Researcher: The target is the cyclic nucleotide-binding domain-containing protein from Nocardioidaceae, and the starting design is an 82-residue minibinder. How does it sit?

Target sequence: MRRDRFAPDPETIARLKELSGLNDNDVQKVAELGRLVHLPDSWSLILETTPADAAYYILEGEVSVRRGGEEVATLGPGTFIGEAAIMNHSIRSAAVVTKTEVTALNFTPESGRELVAAVPSIGEAIAEADAERTADNAGE

Starting binder sequence: EIELEALKFAYELLEKLGLVSLVKDVTVMSGTYEYYPDDDGDPSTYVNVQVELKNGSIVIVLFDAEKKEFPGSDERMLRKLR

Predicted starting complex, target first:
């Protein structure tokens, strides 16, 4: 039937549009491809050096990016995390743990690739973020 | 057994909050982990409980197996679903 498409609520649509700047049609596509998740604080979204199998676009809340147990950055609304699942990287370069409760859109590798195909501007933003984070890791 | 307790308390909480009609399924996610709640504290075992809603969204709540409860912040998060 449908390929894991979801019926987003108006609040999710409005917040996504605010954060992304996408037009209404593209916002709808993103919201339908992502699965809305509500995550508690202090929860591990991504474990360092594990297979890349999920990505998230943060709508509300903050996450801590950790490498070797040390916080190296915090990320908030409007950012992608775990883009390795979409960019075909084999392993995670850092762990990600929620600092607050978090609301996000969750993507699988399959829905993430569909997202990039359907909304190329998102794909460009993901690729730029991935390149920046990969270069930072290599520069250290 | 600990997983059965987590499910029991999760359904009790959902019923208390009037949310059962919105819920499609409640499952225990694989894996548990220890978490130290304070500087002196003994580790607490949390059971990850996934609440899948009929609209397709997912809520993760953490059952504290030592205290036999969900944190107040998790309860507050669930209340927002109405």
């Amino acid at each position: 039937m449908r390929r894991d498409r979801f019926a987003p609520d108006p609040e999710t649509i409005a917040r996504l549009k605010e954060l992304s700047g996408l037009n209404d049609n593209d916002v709808q596509k993103v919201a339908e491809l992502g699965r809305l998740v509500h995550l508690p604080d202090s929860w591990s979204l991504i474990l360092e050096t594990t297979p890349a199998d999920a990505a998230y676009y943060i709508l509300e809340g903050e996450v801590s990016v950790r490498r070797g147990g040390e916080e190296v950055a915090t990320l908030g609304p409007g950012t992608f995390i775990g883009e390795a699942a979409i960019m075909n990287h084999s392993i995670r370069s850092a762990a990600v743990v929620t600092k607050t409760e978090v609301t996000a859109l969750n993507f699988t590798p399959e829905s993430g690739r569909e997202l990039v195909a359907a909304v190329p501007s998102i794909g460009e933003a993901i690729a730029e973020a991935d390149a920046e984070r990969t270069a930072d890791n290599a520069g250290e | 057994e600990i997983e059965l307790e987590a499910l029991k308390f999760a359904y009790e909480l959902l019923e208390k909050l009037g949310l059962v009609s919105l819920v499609k399924d409640v499952t225990v996610m694989s894996g548990t982990y220890e978490y130290y709640p304070d500087d002196d504290g003994d580790p607490s075992t949390y059971v990850n409980v996934q609440v899948e809603l009929k609209n397709g969204s997912i809520v993760i709540v953490l059952f504290d197996a030592e205290k036999k409860e969900f944190p107040g912040s998790d309860e507050r998060m669930l209340r927002k679903l109405r």

Modeller: Binder strand 4 runs alongside target residues Arg35 to Leu39. Ile58 and Ile60 form backbone hydrogen bonds there, while their side chains, with those of Ser57, Val59 and Leu62, cover target residues from Arg35 to Trp43. Helix 2 adds Met77, Leu81 and Lys80, the last in a salt bridge with target Glu101. Binder Glu52 pairs with target Arg35, and Met29 rests on target Trp43. Structures and outcomes alike are computed, taken from a model's own judgement of the interface; nothing is measured.

Researcher: Take Ile60 to Leu, Met77 to Glu and Leu81 to Ala. Ile60 touches target Leu39, Pro40 and Trp43, Met77 spans His38 to Pro40 plus Glu101, and Leu81 meets His38. Is this variant affinity-enhancing, affinity-reducing or neutral?

Modeller: Affinity-reducing, by a large predicted margin, so the template stays. The model finds no reliable placement, so new contacts can't be read. Glu77 would bring negative charge towards target Glu101, a likely problem, though three substitutions share the loss.

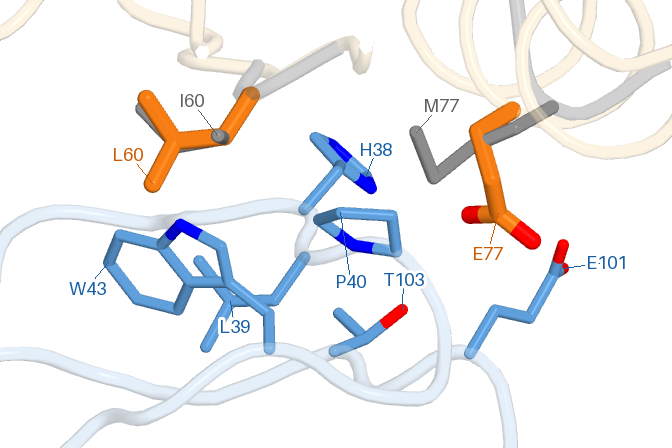
Ile60 to Leu and Met77 to Glu, laid onto the earlier pose, with old side chains gray, new ones orange and target His38, Leu39, Pro40, Trp43, Glu101 and Thr103 blue. These views use one predicted model apiece and draw its polar contacts as dashes; the text goes by what most predictions agree on, which may be fewer bonds.

Researcher: Next, Asn48 to Asp, Ile58 to Leu and Met77 to Phe. Asn48 only grazes target Trp43; Ile58 lies on target Arg35 and Val37 and pairs with the backbone of Leu36 and His38. Would you expect this to destabilise the complex?

Modeller: Yes, the complex is predicted to be plainly less stable, and the template is kept. Asp48 now rests on Trp43 and Leu58 keeps every Ile58 contact. Phe77, however, reaches only target His38 and Glu101, and Leu81 loses His38. The stiffer aromatic ring may fill this site less well than flexible Met77, but the trio doesn't isolate it.

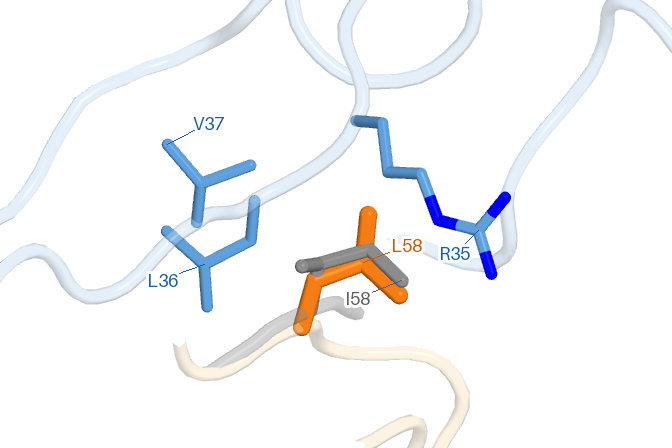
Ile58 to Leu beside target Arg35, Leu36 and Val37.

Researcher: Now Asn48 to Asp with Ile60 to Ala and Leu62 to Ile. Leu62 covers target Pro40 and Trp43, which Ile60 also touches. Does the variant retain, exceed or fall short of the template's binding?

Modeller: It falls far short in the prediction, so the template is unchanged. The interface can't be placed with confidence. Ala60 is much smaller than Ile60 and probably leaves target Leu39, Pro40 and Trp43 poorly covered, though the other two changes may contribute.

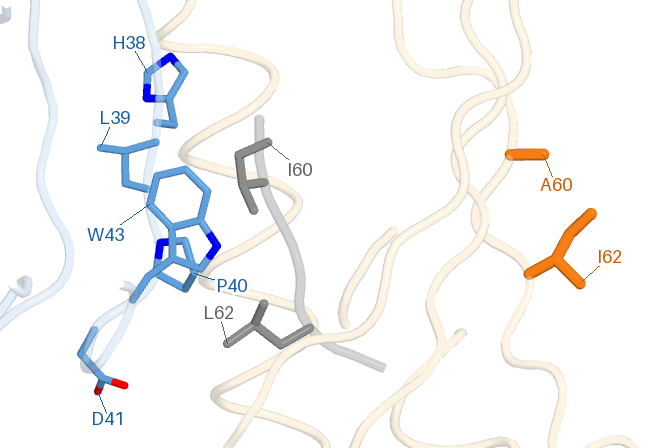
Ile60 to Ala and Leu62 to Ile, laid onto the earlier pose, near target His38, Leu39, Pro40, Asp41 and Trp43.

Researcher: Consider Met29 to Leu, Ile58 to His and Leu62 to Met. Met29 and Leu62 both touch target Trp43, and Ile58 sits by Arg35 and Val37. How would you classify it?

Modeller: Affinity-reducing, with a large predicted drop; the template carries on. Again no trustworthy pose emerges. His58 puts a polar ring where a greasy side chain met target Val37, a plausible cost, but the two milder swaps can't be cleared.

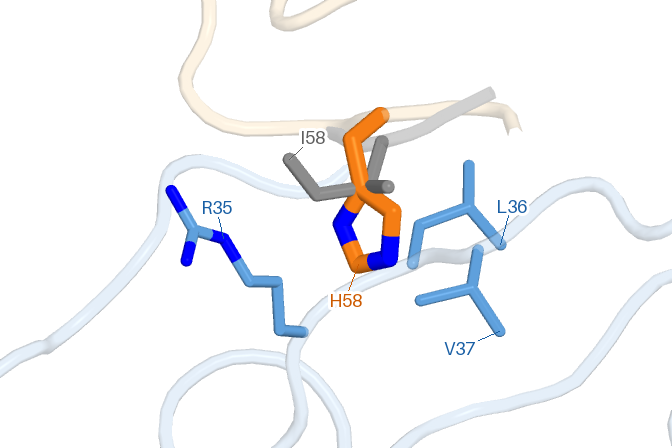
Ile58 to His, laid onto the earlier pose, beside target Arg35, Leu36 and Val37.

Researcher: What about Asn48 to Ser and Gly72 to Ala? Asn48 has its slight touch on target Trp43, and Gly72, in helix 2, has no lasting target contact. Is the complex destabilised?

Modeller: Yes, strongly, according to the prediction, and the template remains. Ser48 still only brushes Trp43 and Ala72 touches nothing on the target. Leu81 loses His38, but that alone hardly explains so large a fall, and the contacts don't show which substitution is responsible.

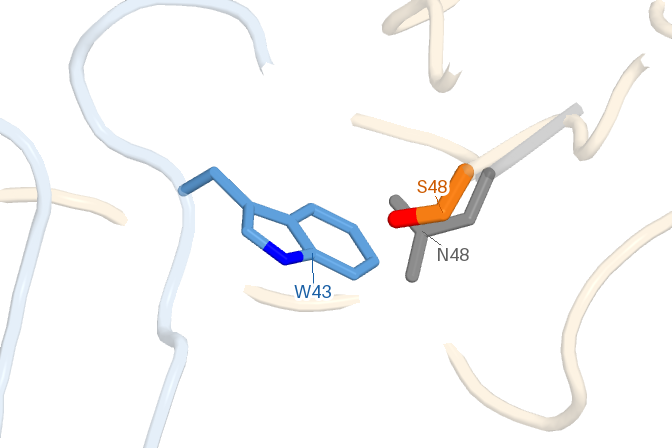
Asn48 to Ser beside target Trp43.

Researcher: Try Ser57 to Asp, Val59 to Arg and Lys80 to Val. Ser57 lies against target Leu36, Val59 against His38, and Lys80 holds its salt bridge with Glu101. Retained, exceeded or short?

Modeller: Far short of the template, as modelled, so nothing is carried forward. The new contacts are unreadable. Val80 has no charge with which to answer target Glu101, a likely part of the loss, but the two strand substitutions may matter as much.

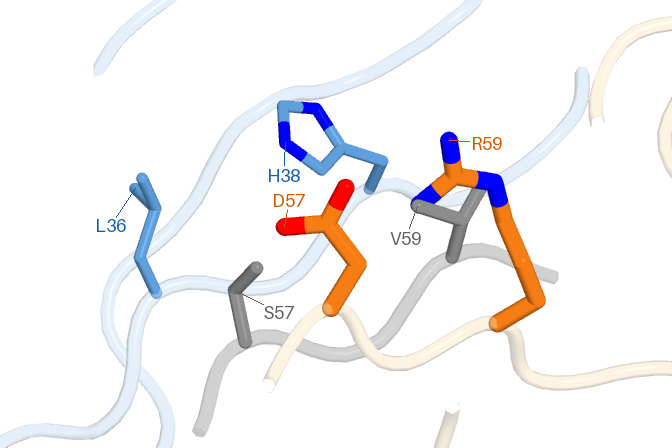
Ser57 to Asp and Val59 to Arg near target Leu36 and His38.

Researcher: Then three neighbours in strand 4: Ile58 to Pro, Ile60 to Leu and Leu62 to Ile. Ile58 and Ile60 share backbone hydrogen bonds with the target strand, and all three side chains cover it or the Pro40 to Trp43 loop. Which class?

Modeller: Affinity-reducing, and heavily so by prediction; the template stands. No dependable pose is found. Proline has less backbone hydrogen-bonding capacity than other residues, so Pro58 probably weakens the strand pairing, though its share can't be separated.

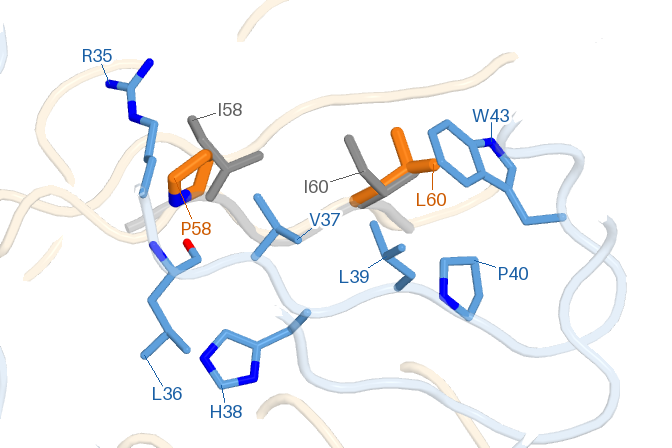
Ile58 to Pro and Ile60 to Leu, laid onto the earlier pose, with target Arg35, Leu36, Val37, His38, Leu39, Pro40 and Trp43.

Researcher: Glu15 to Lys, Ile58 to Leu and Lys80 to Arg? Glu15 is away from the target, Ile58 has its usual contacts with Arg35 to His38, and Lys80 pairs with target Glu101. Does this destabilise the complex?

Modeller: No, predicted stability stays about the same, and the template is not replaced. Leu58 repeats the contacts of Ile58, and Arg80 keeps the salt bridge. Both swaps preserve the character of the side chain, greasy for greasy and positive for positive, which probably explains the tolerance.

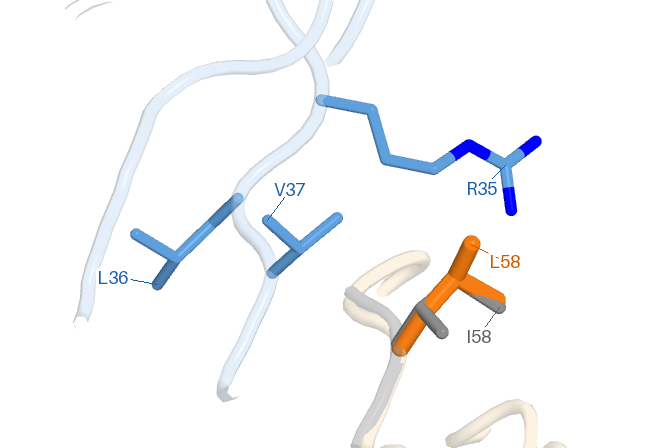
Ile58 to Leu, with target Arg35, Leu36 and Val37.

Researcher: Now Ala65 to Pro and Leu81 to Phe. Ala65 is in a loop without lasting target contact; Leu81 rests on target His38. How does the variant compare with the template?

Modeller: It exceeds it in predicted binding, a plain gain, and becomes the new template. Phe81 still meets His38, and Pro65 still touches nothing. A larger aromatic surface against His38 may help, but Pro65 came along, so the credit is shared.

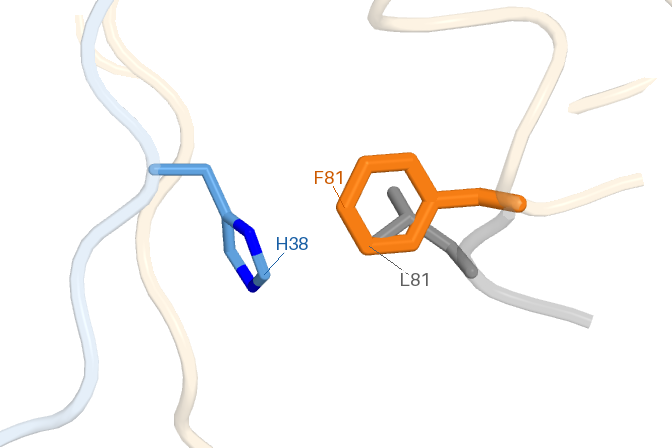
Leu81 to Phe beside target His38.

Researcher: From that template, Ser57 to Ile and Val59 to His. Ser57 is against target Leu36 and Val59 against His38. Classify it.

Modeller: Affinity-reducing, with a large expected loss, so the Pro65 and Phe81 template continues. The model can't settle the interface. Ile57 is much bulkier than Ser57 and may crowd Leu36, but His59 changed at the same time.

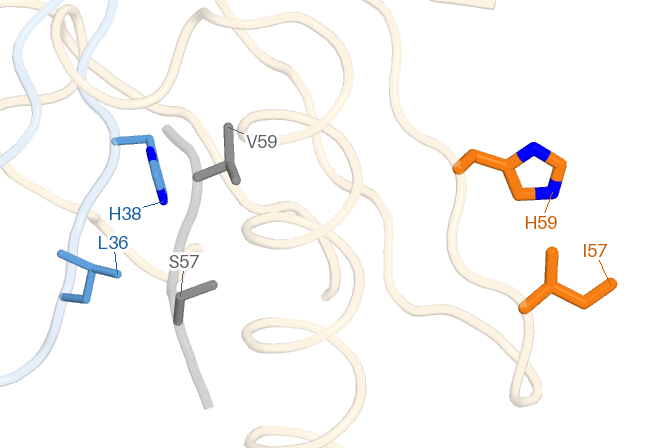
Ser57 to Ile and Val59 to His, laid onto the earlier pose, near target Leu36 and His38.

Researcher: How about Tyr36 to Ser and Ile58 to Tyr? Tyr36 makes no lasting contact here, and Ile58 touches target Arg35 while pairing with the backbone of Leu36 and His38. Would the complex be destabilised?

Modeller: Yes, plainly, in the prediction; the template is kept. Yet Tyr58 holds the backbone pairing, reaches target Val37 and adds a hydrogen bond to Asn106. Binder Met29 and Tyr33 also gain contacts, with target Trp43 and Ser44. The contacts don't explain this loss: more of them doesn't guarantee a better prediction.

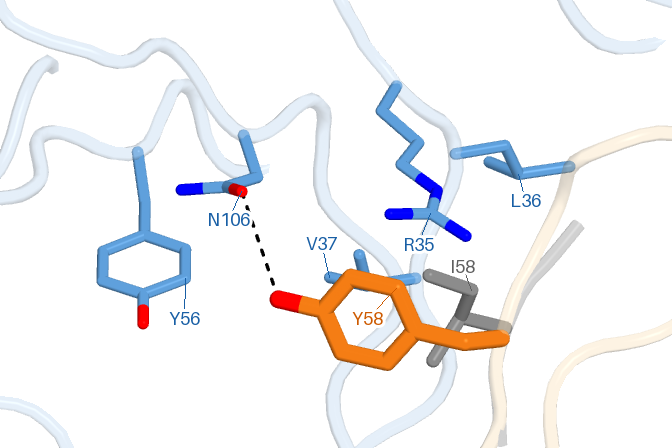
Ile58 to Tyr, with target Arg35, Leu36, Val37, Tyr56 and Asn106.

Researcher: Asn48 to Leu and Val59 to Ser, then. In this template Asn48 both hydrogen-bonds to target Trp43 and lies against it; Val59 covers His38. Retained, exceeded or short?

Modeller: Far short, by prediction, with no change of template. No reliable pose comes back. Leu48 can't offer a side-chain hydrogen bond and Ser59 has less greasy surface than Val59; either could contribute.

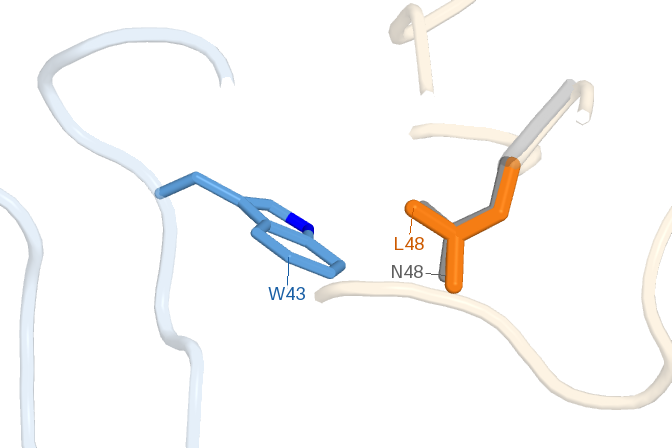
Asn48 to Leu, laid onto the earlier pose, beside target Trp43.

Researcher: Consider Glu1 to Gly, Asn48 to Asp and Met77 to Phe. Glu1 is off the interface, Asn48 is bound to Trp43 as before, and Met77 spans target His38, Leu39, Pro40 and Glu101. Which class?

Modeller: Affinity-reducing, with a large predicted fall; the template holds. Strikingly, Asp48 and Phe77 keep all the listed contacts of the residues they replace. Nothing in the contacts explains the size of the loss, or says which substitution causes it.

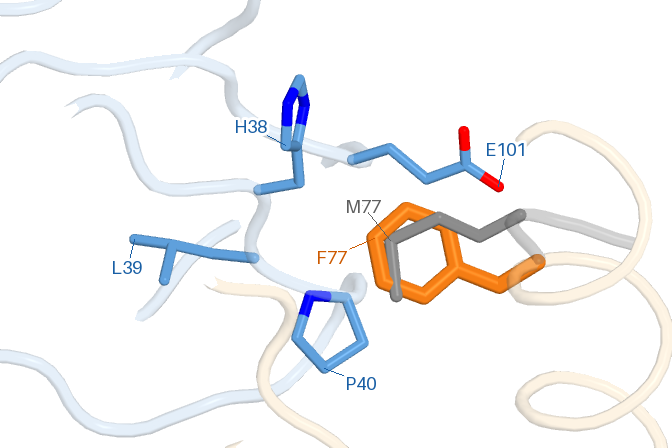
Met77 to Phe, with target His38, Leu39, Pro40 and Glu101.

Researcher: Glu52 to Lys and Ile58 to Val? Glu52 has the salt bridge with target Arg35, which Ile58 also touches. Is the complex destabilised?

Modeller: Yes, it is plainly less stable in the model, so the template survives. Val58 retains the contacts of Ile58, but Lys52 makes none, and binder Gly56 loses its backbone hydrogen bond to target Arg35. Placing positive charge near Arg35 likely hurts, although Val58 isn't tested alone.

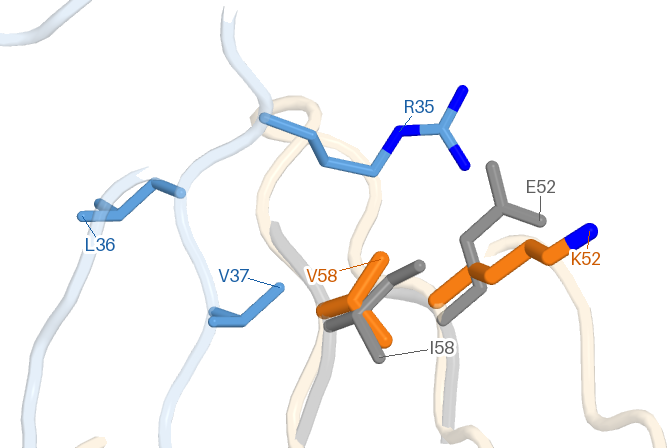
Glu52 to Lys and Ile58 to Val near target Arg35, Leu36 and Val37.

Researcher: Next, Tyr35 to Arg, Ile58 to Leu and Arg82 to Gln. Binder Tyr35 makes a backbone hydrogen bond to target Ser44, Ile58 is as before, and Arg82 is free of the target. How does it compare?

Modeller: It exceeds the template, a plain predicted gain, and takes its place. Binder Arg35 now lies against target Ser42, and Leu58 touches both Arg35 and Val37 of the target. Binder Asp74 comes near target Asp41, two like charges. Positive Arg35 may suit this acidic neighbourhood, but the gain belongs to the set.

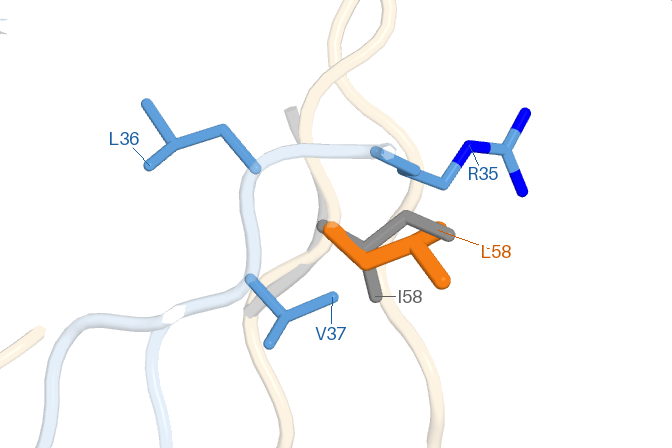
Ile58 to Leu beside target Arg35, Leu36 and Val37.

Researcher: With that template, binder Arg35 to Trp and Met77 to Thr. Arg35 touches target Ser42, and Met77 has its broad contact from His38 to Pro40 and with Glu101. Classify it.

Modeller: Affinity-reducing, by a wide predicted margin; the template is retained. Trp35 finds no lasting contact, and Thr77 keeps only a hydrogen bond to Glu101. Short, polar Thr77 probably gives up too much greasy cover, while losing Arg35 may add to the damage.

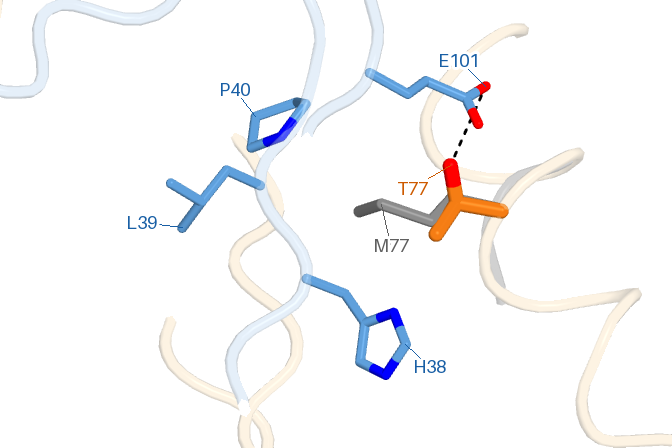
Met77 to Thr, with target His38, Leu39, Pro40 and Glu101.

Researcher: Three loop positions now: Val20 to Ser, Asp39 to Leu and Asn55 to Asp. None has a lasting target contact. Would you expect destabilisation?

Modeller: No, the complex is predicted to be plainly more stable, and this variant becomes the template. Binder Leu39 lightly touches target Arg66; Ser20 and Asp55 remain clear of the target. So faint a contact doesn't account for the gain, and the three aren't separated.

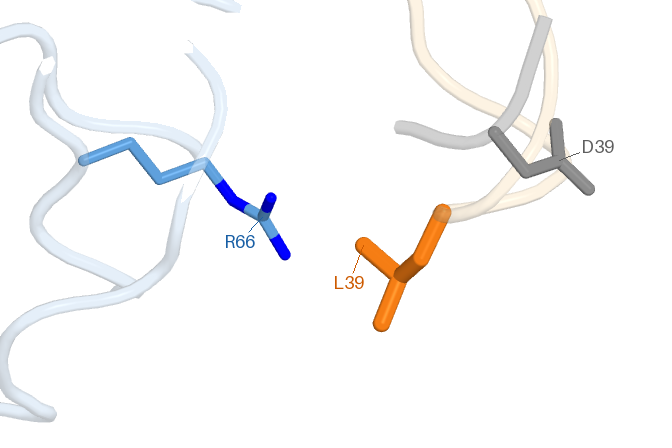
Asp39 to Leu near target Arg66, with the old binder laid onto the new pose.

Researcher: Binder Arg35 to Tyr and Phe81 to Val? Arg35 now has a salt bridge with target Asp41, a hydrogen bond to its backbone and contact with Ser42; Phe81 covers His38. Retained, exceeded or short?

Modeller: It falls plainly short in predicted binding, so the template is unchanged. Tyr35 keeps only Ser42, and Val81 scarcely reaches His38. Neutral Tyr35 can't replace the salt bridge, a likely cost, with the smaller Val81 perhaps adding to it.

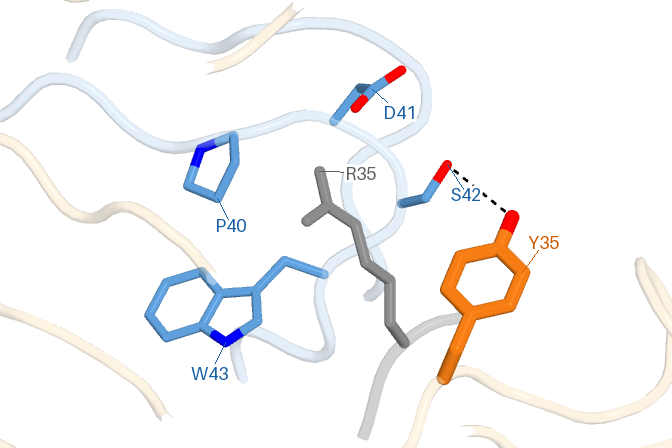
Arg35 to Tyr on the binder, with target Pro40, Asp41, Ser42 and Trp43.

Researcher: Finally, Thr32 to Ala, Ser57 to Thr and Lys80 to Tyr. Thr32 is off the target, Ser57 meets Leu36, and Lys80 pairs with Glu101. Which class?

Modeller: Affinity-reducing, with a large predicted loss; the template stays. The binder shifts. Thr57 keeps Leu36, and Tyr80 touches His38 and hydrogen-bonds to Glu101, while binder Arg76 picks up Pro40 and a salt bridge with Glu101. But Leu62 loses Trp43, and Ser73 loses its hydrogen bond to Asp41. Those losses may outweigh the gains; the trigger isn't isolated.

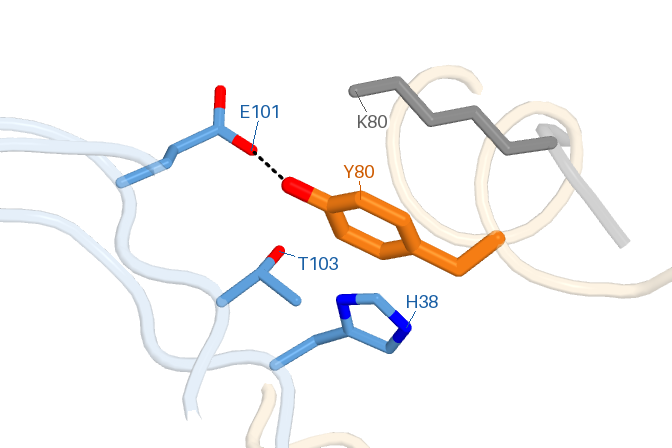
Lys80 to Tyr near target His38, Glu101 and Thr103, with the old binder laid onto the new pose.

Researcher: Which design is best overall?

Modeller: The variant with Ser20, Leu39 and Asp55, built on the earlier gains. It is predicted to bind far better than the starting design, with a confident interface.

Final binder sequence: EIELEALKFAYELLEKLGLSSLVKDVTVMSGTYERYPDLDGDPSTYVNVQVELKDGSLVIVLFDPEKKEFPGSDERMLRKFQ

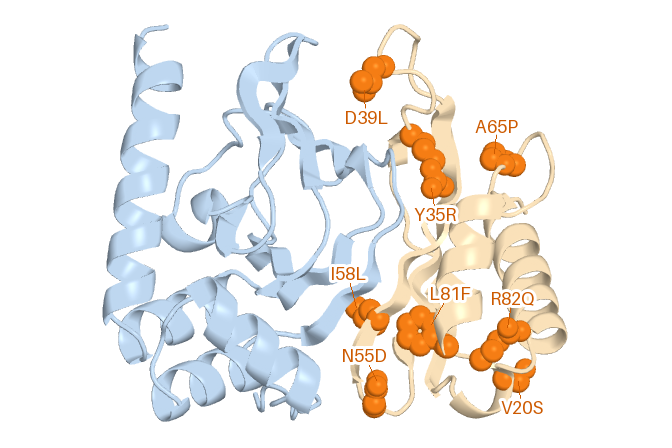
The whole final complex, with the target pale blue, the binder pale orange and side chains that differ from the start as orange spheres.

Researcher: What does this target want from a binder?

Modeller: The predictions favor a strand paired with target Leu36 and His38, with greasy side chains along it. At 58, Leu is the safest choice: it appears in a plain gain and a near-neutral result, and its one loss has other suspects. His, Pro, Tyr and Val there all come in losing sets. Ile60 and Leu62 are best left covering Pro40 and Trp43, since even close greasy swaps appear only in large losses. The same caution covers small Ser57 and greasy Val59.

On the helix, they favor flexible, greasy Met77 and a broad aromatic Phe81 against His38. Position 80 wants positive charge facing target Glu101: Lys and Arg both serve, whereas Val and Tyr accompany large losses. Glu52 suits target Arg35, and binder Arg35 suits target Asp41. Asn48 by Trp43 is also worth keeping, though none of its replacements is tested alone.

What to avoid is charge facing like charge, polar or undersized residues on the greasy patch, and trust in contact counts alone. Most of these changes came in groups, so each lesson is a lead to test singly, not a settled rule.